The target was the gamma-butyrobetaine hydroxylase-like N-terminal domain-containing protein from Lacipirellulaceae, possibly only one domain of it.

Target: MSIISAPRDVQALRGESVLRIVWPDREDRLAFRFARGECQCAQCVNEWTGARILDPETVPLDITIEQMELVGAYAVRIHWSDGHQSGLYTWERLRKLGEQSTSSGSAS

Starting antibody, heavy and light variable domains: VH: EVQLVESGGGLVQPGGSLRLSCAASGYNVDDYYLNWVRQAPGKGLEWVGWIGFFNGKTTYAADFKRRFTFSLDTSKSTAYLQMNSLRAEDTAVYYCAKNGGPLSIYPGGFDVWGQGTLVTVSS VL: DIQLTQSPSSLSASVGDRVTITCSASQDIYKALNWYQQKPGKAPKVLIYFADRLQSGVPSRFSGSGSGTDFTLTISSLQPEDFATYYCQQYNISSSTFGQGTKVEIK

A model of the two together, with the target as the first chain:
Amino acid sequence: MSIISAPRDVQALRGESVLRIVWPDREDRLAFRFARGECQCAQCVNEWTGARILDPETVPLDITIEQMELVGAYAVRIHWSDGHQSGLYTWERLRKLGEQSTSSGSAS
Amino acid sequence: EVQLVESGGGLVQPGGSLRLSCAASGYNVDDYYLNWVRQAPGKGLEWVGWIGFFNGKTTYAADFKRRFTFSLDTSKSTAYLQMNSLRAEDTAVYYCAKNGGPLSIYPGGFDVWGQGTLVTVSS
Amino acid sequence: DIQLTQSPSSLSASVGDRVTITCSASQDIYKALNWYQQKPGKAPKVLIYFADRLQSGVPSRFSGSGSGTDFTLTISSLQPEDFATYYCQQYNISSSTFGQGTKVEIK
């Protein structure tokens, strides 16, 4: 089966509005608003069709993370400042989101 | 230059109240929890609870939930521990301590501690 | 609540000895365990976090190991400044407990 090892760390950097994911081979940085808009829970995505229920444009510009908790050895639950906390982010999903959101021009 | 400074300890009679302060400086308090830990004379460490500056949320160890209350003055980067209905067994040095690193799924240890403030509860 | 039991409660050892202290948790805590050193009259100092990660500035003679319920702190070659009391701590976002402590005396 496909196995994505747990990251070395996942940090909520509130001052930067960035979720920092430290993998053994790379580091990914996800904007909070992007990560929130990509929630896959049943309130955000239709489980039968895959259609997005959550309109990403409705995510507050100042969304932040209030808490994070491990779920088993395979995921993290994120408690968002808009009250949303039903979504799980598997390590596989976080890896895919990191690859999609690679920062191309903000190396400064 | 990261510092935590406790104050407000002293002698109090059983049944009395006391408020401790923990002034934080040298770091961005919004990225961390502030913890209270106590140590009775000759005894081990006992976690009392934490408060988050960023949201004011609190968690208390079960033994303290009814008698101890955390609060904040965010303009002064200061946390408070209000202790009510004090008992002789509450006699201890009270420390505040911060978690190492920002909010994380792998919690760091308490990397900065204050010097502690002594609370003595005796009749 | 999660209970932590340290062993031994105290020990005496000579400079240069390898010292091993254990901590057992009443429930599986994965690697959410820290180790602290405390000298008389001082606040505790974190040595190891997340079971096996060395805190910055701590000498490499200190190491931690374990996962699940059984954890070990090792001092590979005891130094005179290492006599102290050592505590394990389970900590997550919602709760924490400390072990009862292990006093290390230099003989």
């Amino acid at each position: 089966m496909s196995i994505i090892s747990a990251p070395r760390d996942v940090q909520a950097l509130r001052g930067e509005s960035v979720l920092r994911i430290v993998w053994p081979d790379r580091e990914d940085r996800l904007a909070f608003r992007f990560a929130r808009g990509e929630c896959q829970c049943a309130q955000c995505v239709n489980e039968w069709t895959g259609a997005r229920i959550l309109d990403p444009e409705t995510v507050p510009l100042d969304i932040t993370i209030e808490q994070m908790e491990l779920v088993g050895a395979y995921a993290v639950r994120i408690h968002w400042s808009d009250g949303h906390q039903s979504g799980l982010y598997t390590w596989e999903r976080l890896r895919k989101l990191g690859e999609q959101s690679t920062s191309s021009g903000s190396a400064s | 230059e990261v510092q935590l400074v406790e104050s407000g300890g002293g002698l109090v009679q059983p049944g009395g109240s006391l408020r401790l302060s923990c002034a934080a400086s040298g770091y961005n308090v919004d990225d961390y929890y502030l913890n209270w830990v106590r140590q009775a004379p000759g005894k081990g460490l006992e976690w009392v609870g934490w408060i988050g500056f960023f949201n004011g949320k609190t968690t208390y160890a079960a033994d303290f939930k009814r008698r101890f209350t955390f609060s904040l003055d965010t303009s002064k980067s200061t946390a408070y521990l209000q202790m009510n209905s004090l008992r002789a067994e509450d006699t201890a040095v009270y420390y505040c301590a911060k978690n190492g690193g920002p909010l994380s799924i792998y919690p760091g240890g308490f990397d900065v501690w204050g010097q502690g403030t002594l609370v003595t509860v005796s009749s | 609540d999660i209970q932590l039991t340290q062993s031994p409660s105290s020990l005496s050892a000579s400079v240069g000895d390898r010292v091993t202290i254990t901590c057992s948790a009443s429930q599986d805590i994965y690697k959410a365990l820290n180790w602290y050193q405390q000298k008389p009259g001082k606040a505790p100092k974190v040595l190891i976090y997340f079971a096996d990660r060395l805190q910055s500035g701590v000498p490499s003679r200190f190491s931690g190991s374990g996962s699940g319920t059984d954890f070990t702190l090792t001092i590979s070659s005891l130094q005179p400044e290492d006599f102290a009391t050592y505590y394990c701590q389970q900590y997550n976002i919602s709760s924490s407990t400390f072990g009862q402590g292990t006093k290390v005396e230099i003989k």

Every structure and every verdict on binding here was computed, and none has been tested at the bench. Residues are numbered sequentially along each chain.

The first candidate carried heavy D30S + heavy Y106F, and it was predicted to destabilize the complex relative to the starting antibody, which stayed the baseline. D30, in CDR-H1, had made a hydrogen bond from its backbone to target R14; S30 kept only a faint contact there. Y106, in CDR-H3, had reached the backbone of target P7 with its side chain while lying against R8, D9 and L70. F106 kept those three neighbors but lost the hydrogen bond, as expected of a ring without a hydroxyl. Small light-chain gains, at Y30 and I93, did not offset this.

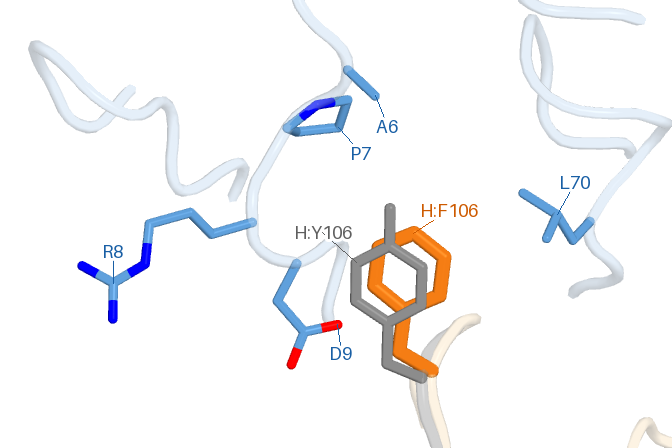
Heavy Y106F, with the old side chain in gray, the new one in orange and target residues A6, P7, R8, D9 and L70 in blue. Here and below, any dashes link polar atoms that lie close in one sampled model; the text follows the consensus of the predictions, so the two can differ.

Next came heavy D30V + heavy P102E. Predicted affinity was lower, and the baseline was kept. V30, like S30, lost the backbone hydrogen bond to target R14, although the neighboring heavy D31 gained a salt bridge with that arginine. In CDR-H3, P102 had rested against target Q11 and L13, while E102 touched only L13. A charged side chain probably suits the nonpolar L13 poorly, but the two mutations were not separated.

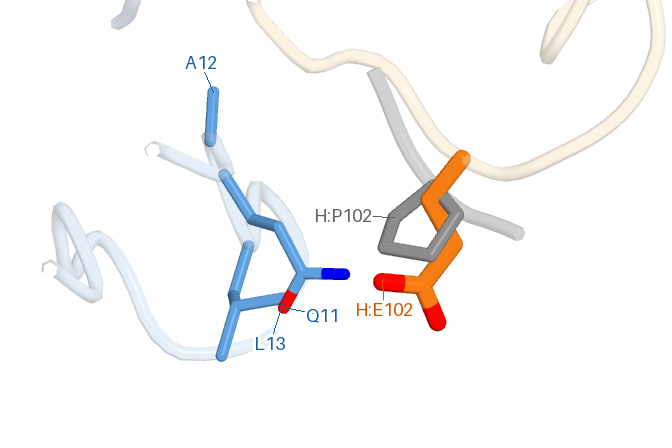
Heavy P102E beside target residues Q11, A12 and L13.

Heavy Y33T + heavy Y106F followed, and this pair too was predicted to destabilize the complex; neither mutation was carried forward. Y33, in CDR-H1, had only grazed target E66, and the smaller T33 had no lasting contact with the target. At 106, phenylalanine again held its place against R8, D9 and L70 and again lacked the hydrogen bond to the backbone of P7. That missing polar contact is the likelier cost, since Y33 had contributed little in this model.

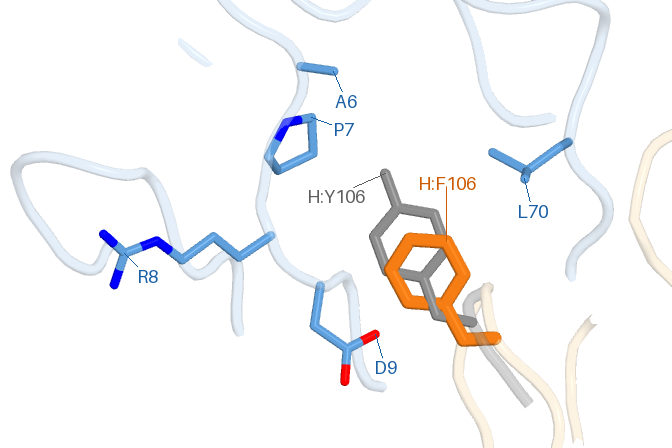
Heavy Y106F with target residues A6, P7, R8, D9 and L70.

The candidate with heavy G52L + heavy I105A was predicted to stabilize the complex, and it became the new baseline. Position 52, in CDR-H2, had no lasting target contact before or after. I105, in CDR-H3, had lain against target V10, M68, L70, V76 and W91; A105 touched only V10 and L70, though its backbone kept the hydrogen bond to the backbone of V10. Light Y30 gained contact with target A73. Losing so much nonpolar contact would not normally be expected to help, so the contacts do not explain the gain, and neither mutation can be credited alone.

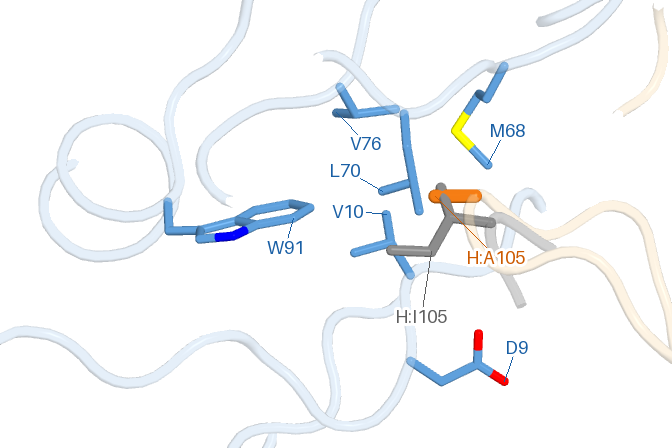
Heavy I105A with target residues D9, V10, M68, L70, V76 and W91.

On that baseline, heavy D31L + heavy A105Y was tried. Predicted affinity was much lower, and both mutations were dropped. D31, in CDR-H1, had formed a salt bridge with target R14, which an uncharged leucine cannot do. A105 had sat against V10 and L70 with its backbone bonded to that of V10. The model of the new complex was too uncertain to show what Y105 did, so a clash with its greater bulk remains only a possibility.

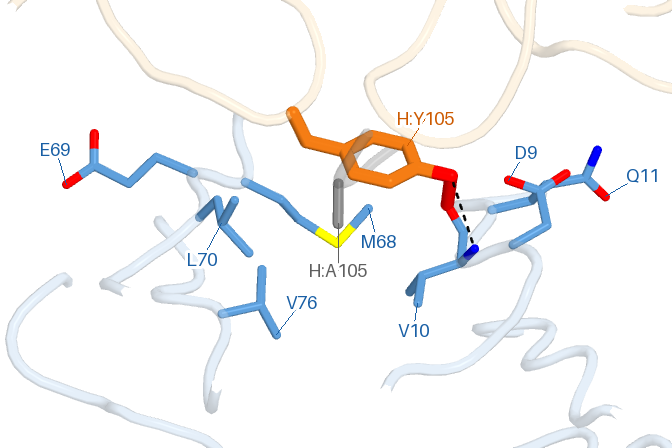
Heavy A105Y with target residues D9, V10, Q11, M68, E69, L70 and V76.

Heavy Y33F + light Y30R was predicted to destabilize the complex, so the baseline did not change. Heavy Y33 had made slight contact with target Q67, and F33 made none that lasted. Light Y30, in CDR-L1, had covered target L70, G72 and A73; R30 instead formed a side-chain hydrogen bond to the backbone of G72. Heavy P102 also came up against L13. Exchanging an aromatic ring for a charged chain probably cost more at this largely nonpolar patch than one hydrogen bond returned.

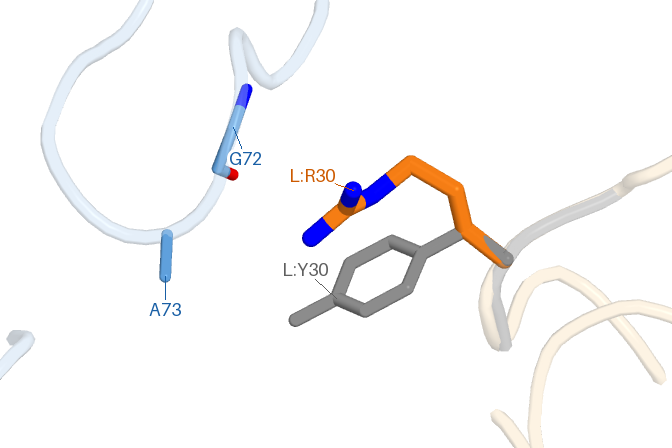
Light Y30R near target residues G72 and A73, with the old binder laid onto the new pose.

With heavy F54Y + heavy Y106R, the complex was predicted to be strongly destabilized, and the baseline stood. F54, in CDR-H2, had lain against target R14, and Y106 had bonded to the backbone of P7 while touching P7, R8 and D9. No trustworthy arrangement emerged for either new side chain, so their contacts cannot be compared. At 106, a positive charge close to target R8 is a plausible source of trouble.

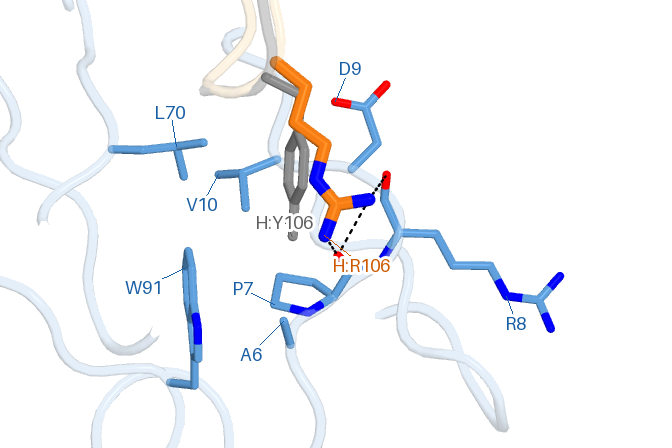
Heavy Y106R with target residues A6, P7, R8, D9, V10, L70 and W91.

Predicted affinity was also lower for heavy F54N + heavy Y106W, which was set aside. N54 kept only light contact with target R14 and E66, where F54 had settled firmly against R14. W106 spread over P7, D9, V10 and W91, but it gave up the hydrogen bond to the backbone of P7 and the contact with R8. The larger ring apparently did not make up for the lost polar contact, though N54 may have contributed to the result.

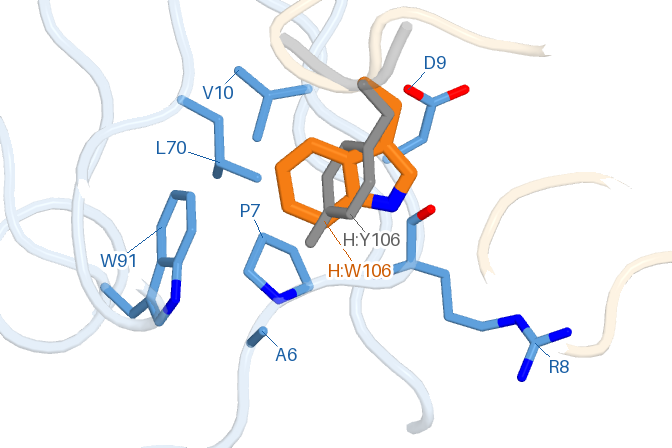
Heavy Y106W with target residues A6, P7, R8, D9, V10, L70 and W91.

Heavy K57L + light Y30I was predicted to destabilize the complex strongly, leaving the baseline in place. K57, in CDR-H2, had donated or accepted nothing but a single hydrogen bond, to target Q67; L57 lost it and only brushed E66. Light I30 touched G72 alone, where Y30 had covered L70, G72 and A73. Both changes fit the chemistry: leucine's side chain cannot form hydrogen bonds, and isoleucine is smaller than tyrosine and not aromatic.

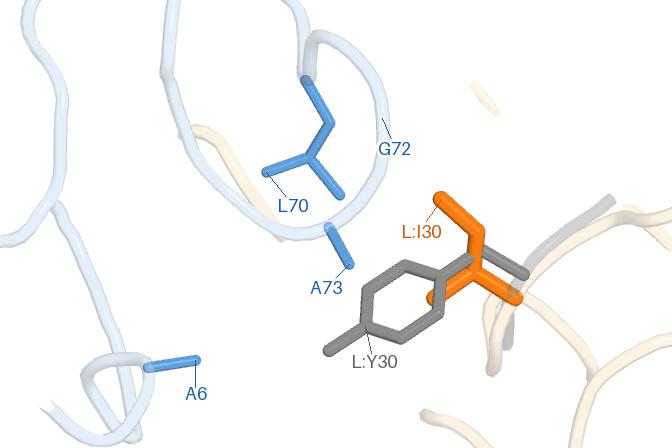
Light Y30I with target residues A6, L70, G72 and A73.

In CDR-H3, heavy P102N + heavy L103N was predicted to stabilize the complex, and the pair was carried into a new baseline. P102 had no lasting contact in the previous model, whereas N102 made a hydrogen bond from its backbone to target Q11. L103 had touched A12 and R14. N103 kept its contact with A12 and the bond between the two backbones, and its side chain added a hydrogen bond to R14. Heavy Y33 also gained a hydrogen bond to Q67. A polar side chain probably suits R14 better than leucine does, but the pair was tested only together.

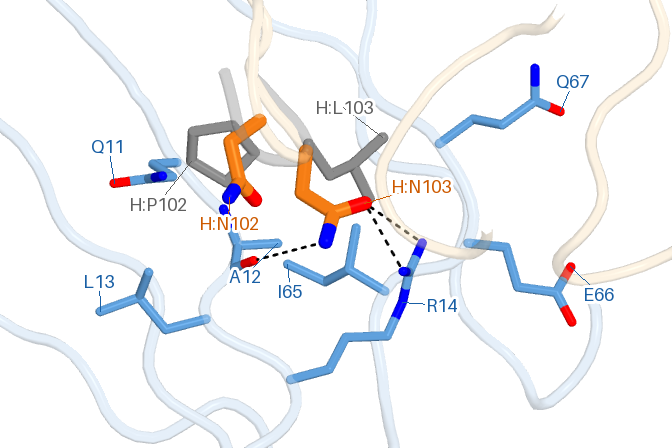
Heavy P102N and L103N with target residues Q11, A12, L13, R14, I65, E66 and Q67.

Then came heavy A105I + heavy Y106R, with much lower predicted affinity; the baseline was retained. A105 had rested against target M68, its backbone bonded to that of V10, and Y106 had held the backbone of P7 alongside R8, D9 and L70. The modelled complex was again too uncertain to read contacts for the new residues. Positive charge near R8 may have hurt, and the share due to I105 is unknown.

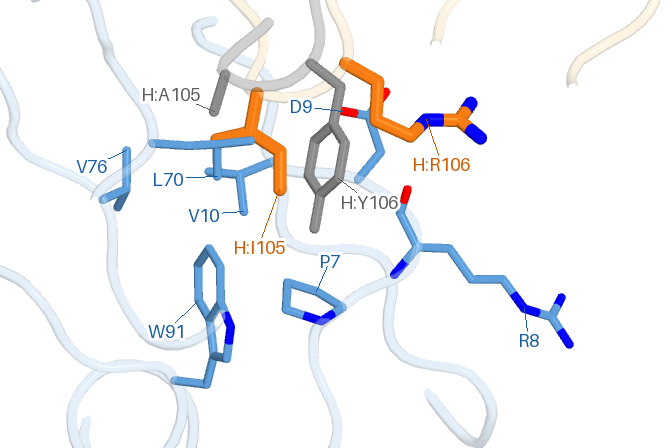
Heavy A105I and Y106R with target residues P7, R8, D9, V10, L70, V76 and W91.

Heavy Y106W + light R53I was predicted to destabilize the complex strongly and was not kept. W106 touched P7, R8, D9, V10, L70 and W91 and bonded to the backbone of R8 rather than P7. Light R53, in CDR-L2, had bonded to the backbone of R8 through its side chain; I53, which cannot, lost contact with the target. Light N92 gained a hydrogen bond to the backbone of L70, but heavy D30, D31 and F54 all lost their contacts with R14. That loss probably outweighed the broader contact at 106.

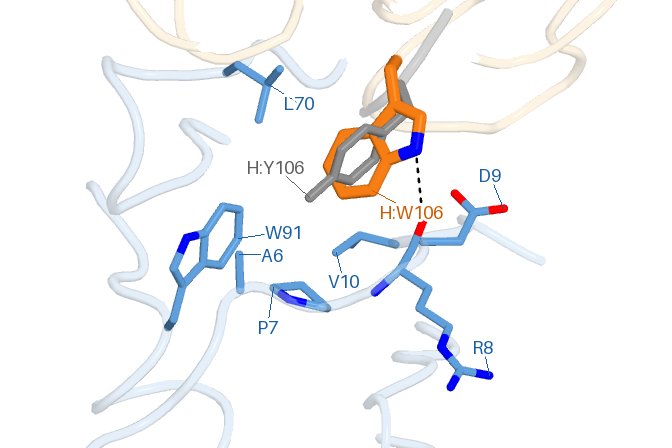
Heavy Y106W with target residues A6, P7, R8, D9, V10, L70 and W91.

For light A32N + light L33F, both in CDR-L1, predicted affinity was higher, and the double mutant became the baseline. Neither original residue had a lasting contact with the target. N32 came just within reach of L70, and F33 still made no lasting contact. So little changed at the interface that the contacts do not account for the improvement.

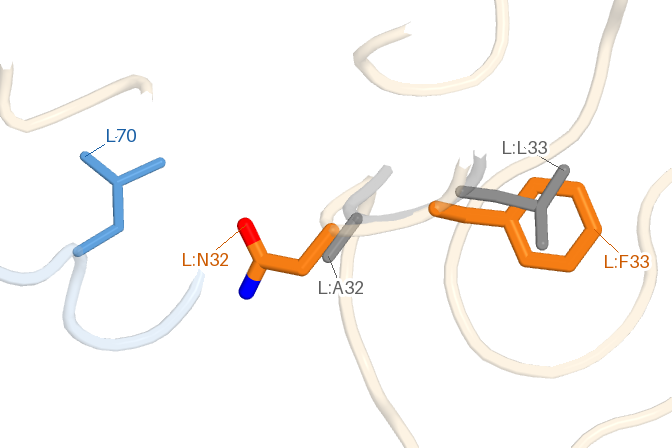
Light A32N and L33F near target residue L70.

Heavy N102H + light Y30M was predicted to destabilize the complex strongly, and the baseline held. H102 bonded to target R14 through both backbone and side chain, and its side chain also reached the backbone of E66, but the bond to Q11 was gone. Heavy Y33 and L52 lost their contacts with Q67. Light M30 touched only G72, no longer L70 or A73. The new hydrogen bonds evidently did not compensate, perhaps because so many other contacts were given up.

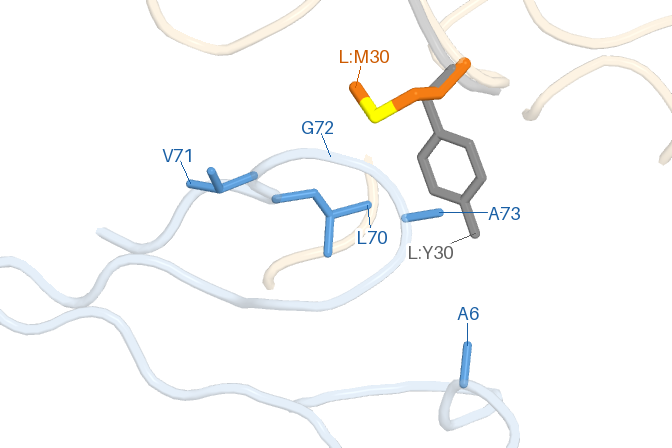
Light Y30M with target residues A6, L70, V71, G72 and A73.

In CDR-L2, light F50I + light R53S was tried, with much lower predicted affinity, and both mutations were discarded. F50 had lain against target L70, and I50 did not. R53 had touched R8 and bonded to its backbone, despite the like charges; S53 made no lasting contact, probably because it is too short. Heavy K57 gained a salt bridge with E66 and A105 gained contact with V10, while L52 lost Q67. The gains did not offset the losses.

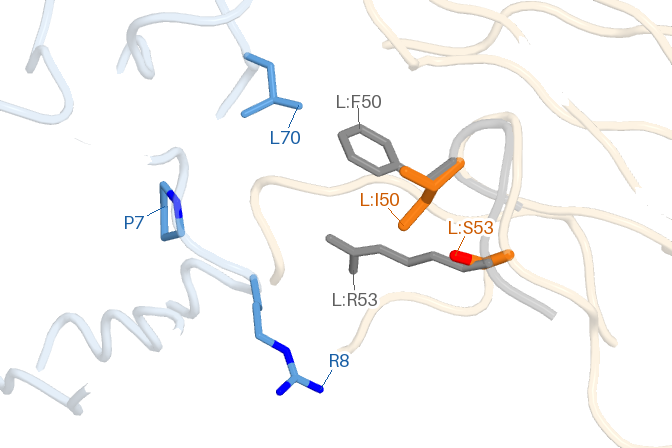
Light F50I and R53S with target residues P7, R8 and L70.

Heavy Y33W + heavy Y106R was predicted to destabilize the complex strongly and was rejected. Y33 had been bonded to target Q67, and Y106 to the backbone of P7, beside R8, D9 and L70. The new complex could not be modelled reliably enough to place either replacement. As before, arginine's charge near R8 is a reasonable suspect, but W33 cannot be cleared.

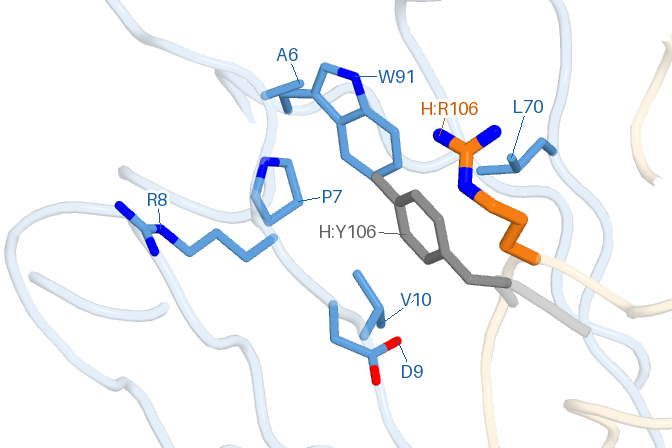
Heavy Y106R with target residues A6, P7, R8, D9, V10, L70 and W91.

The best design overall was therefore the baseline carrying heavy G52L, P102N, L103N and I105A with light A32N and L33F. Its predicted affinity was far higher than that of the starting antibody, and its interface was modelled with confidence.

Best design, heavy and light variable domains: VH: EVQLVESGGGLVQPGGSLRLSCAASGYNVDDYYLNWVRQAPGKGLEWVGWILFFNGKTTYAADFKRRFTFSLDTSKSTAYLQMNSLRAEDTAVYYCAKNGGNNSAYPGGFDVWGQGTLVTVSS VL: DIQLTQSPSSLSASVGDRVTITCSASQDIYKNFNWYQQKPGKAPKVLIYFADRLQSGVPSRFSGSGSGTDFTLTISSLQPEDFATYYCQQYNISSSTFGQGTKVEIK

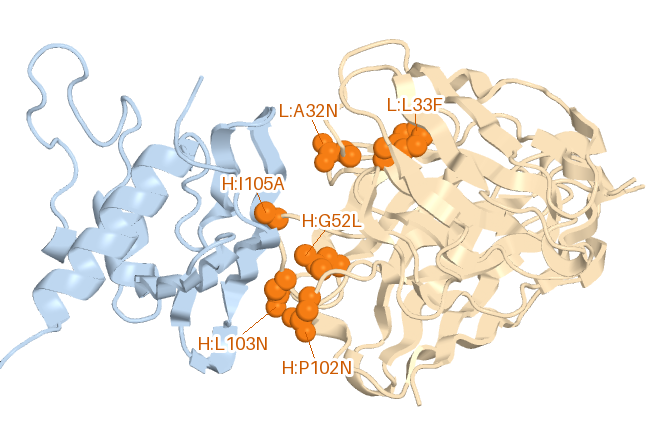
The whole final complex, with the target in pale blue, the binder in pale orange and the side chains that differ from the start as orange spheres.

For this target, the predictions favor a tyrosine at heavy 106, where an aromatic ring meets R8, D9 and L70 and a hydroxyl reaches the backbone of P7. Phenylalanine, tryptophan and arginine all did worse there, though always alongside another mutation. Around R14, they favor aspartates at heavy 30 and 31, phenylalanine at 54 and asparagine at 103. Q67 and Q11 appear to welcome polar partners: tyrosine at heavy 33, lysine at 57 and asparagine at 102. Small alanine at heavy 105 is favored over isoleucine or tyrosine, but its effect was never isolated. On the light chain, the predictions favor tyrosine at 30 and phenylalanine at 50 against the patch around L70, and arginine at 53 for the backbone of R8. What to avoid is extra positive charge at heavy 106, loss of the acidic residues facing R14, and short or purely aliphatic replacements at light 30, 50 and 53.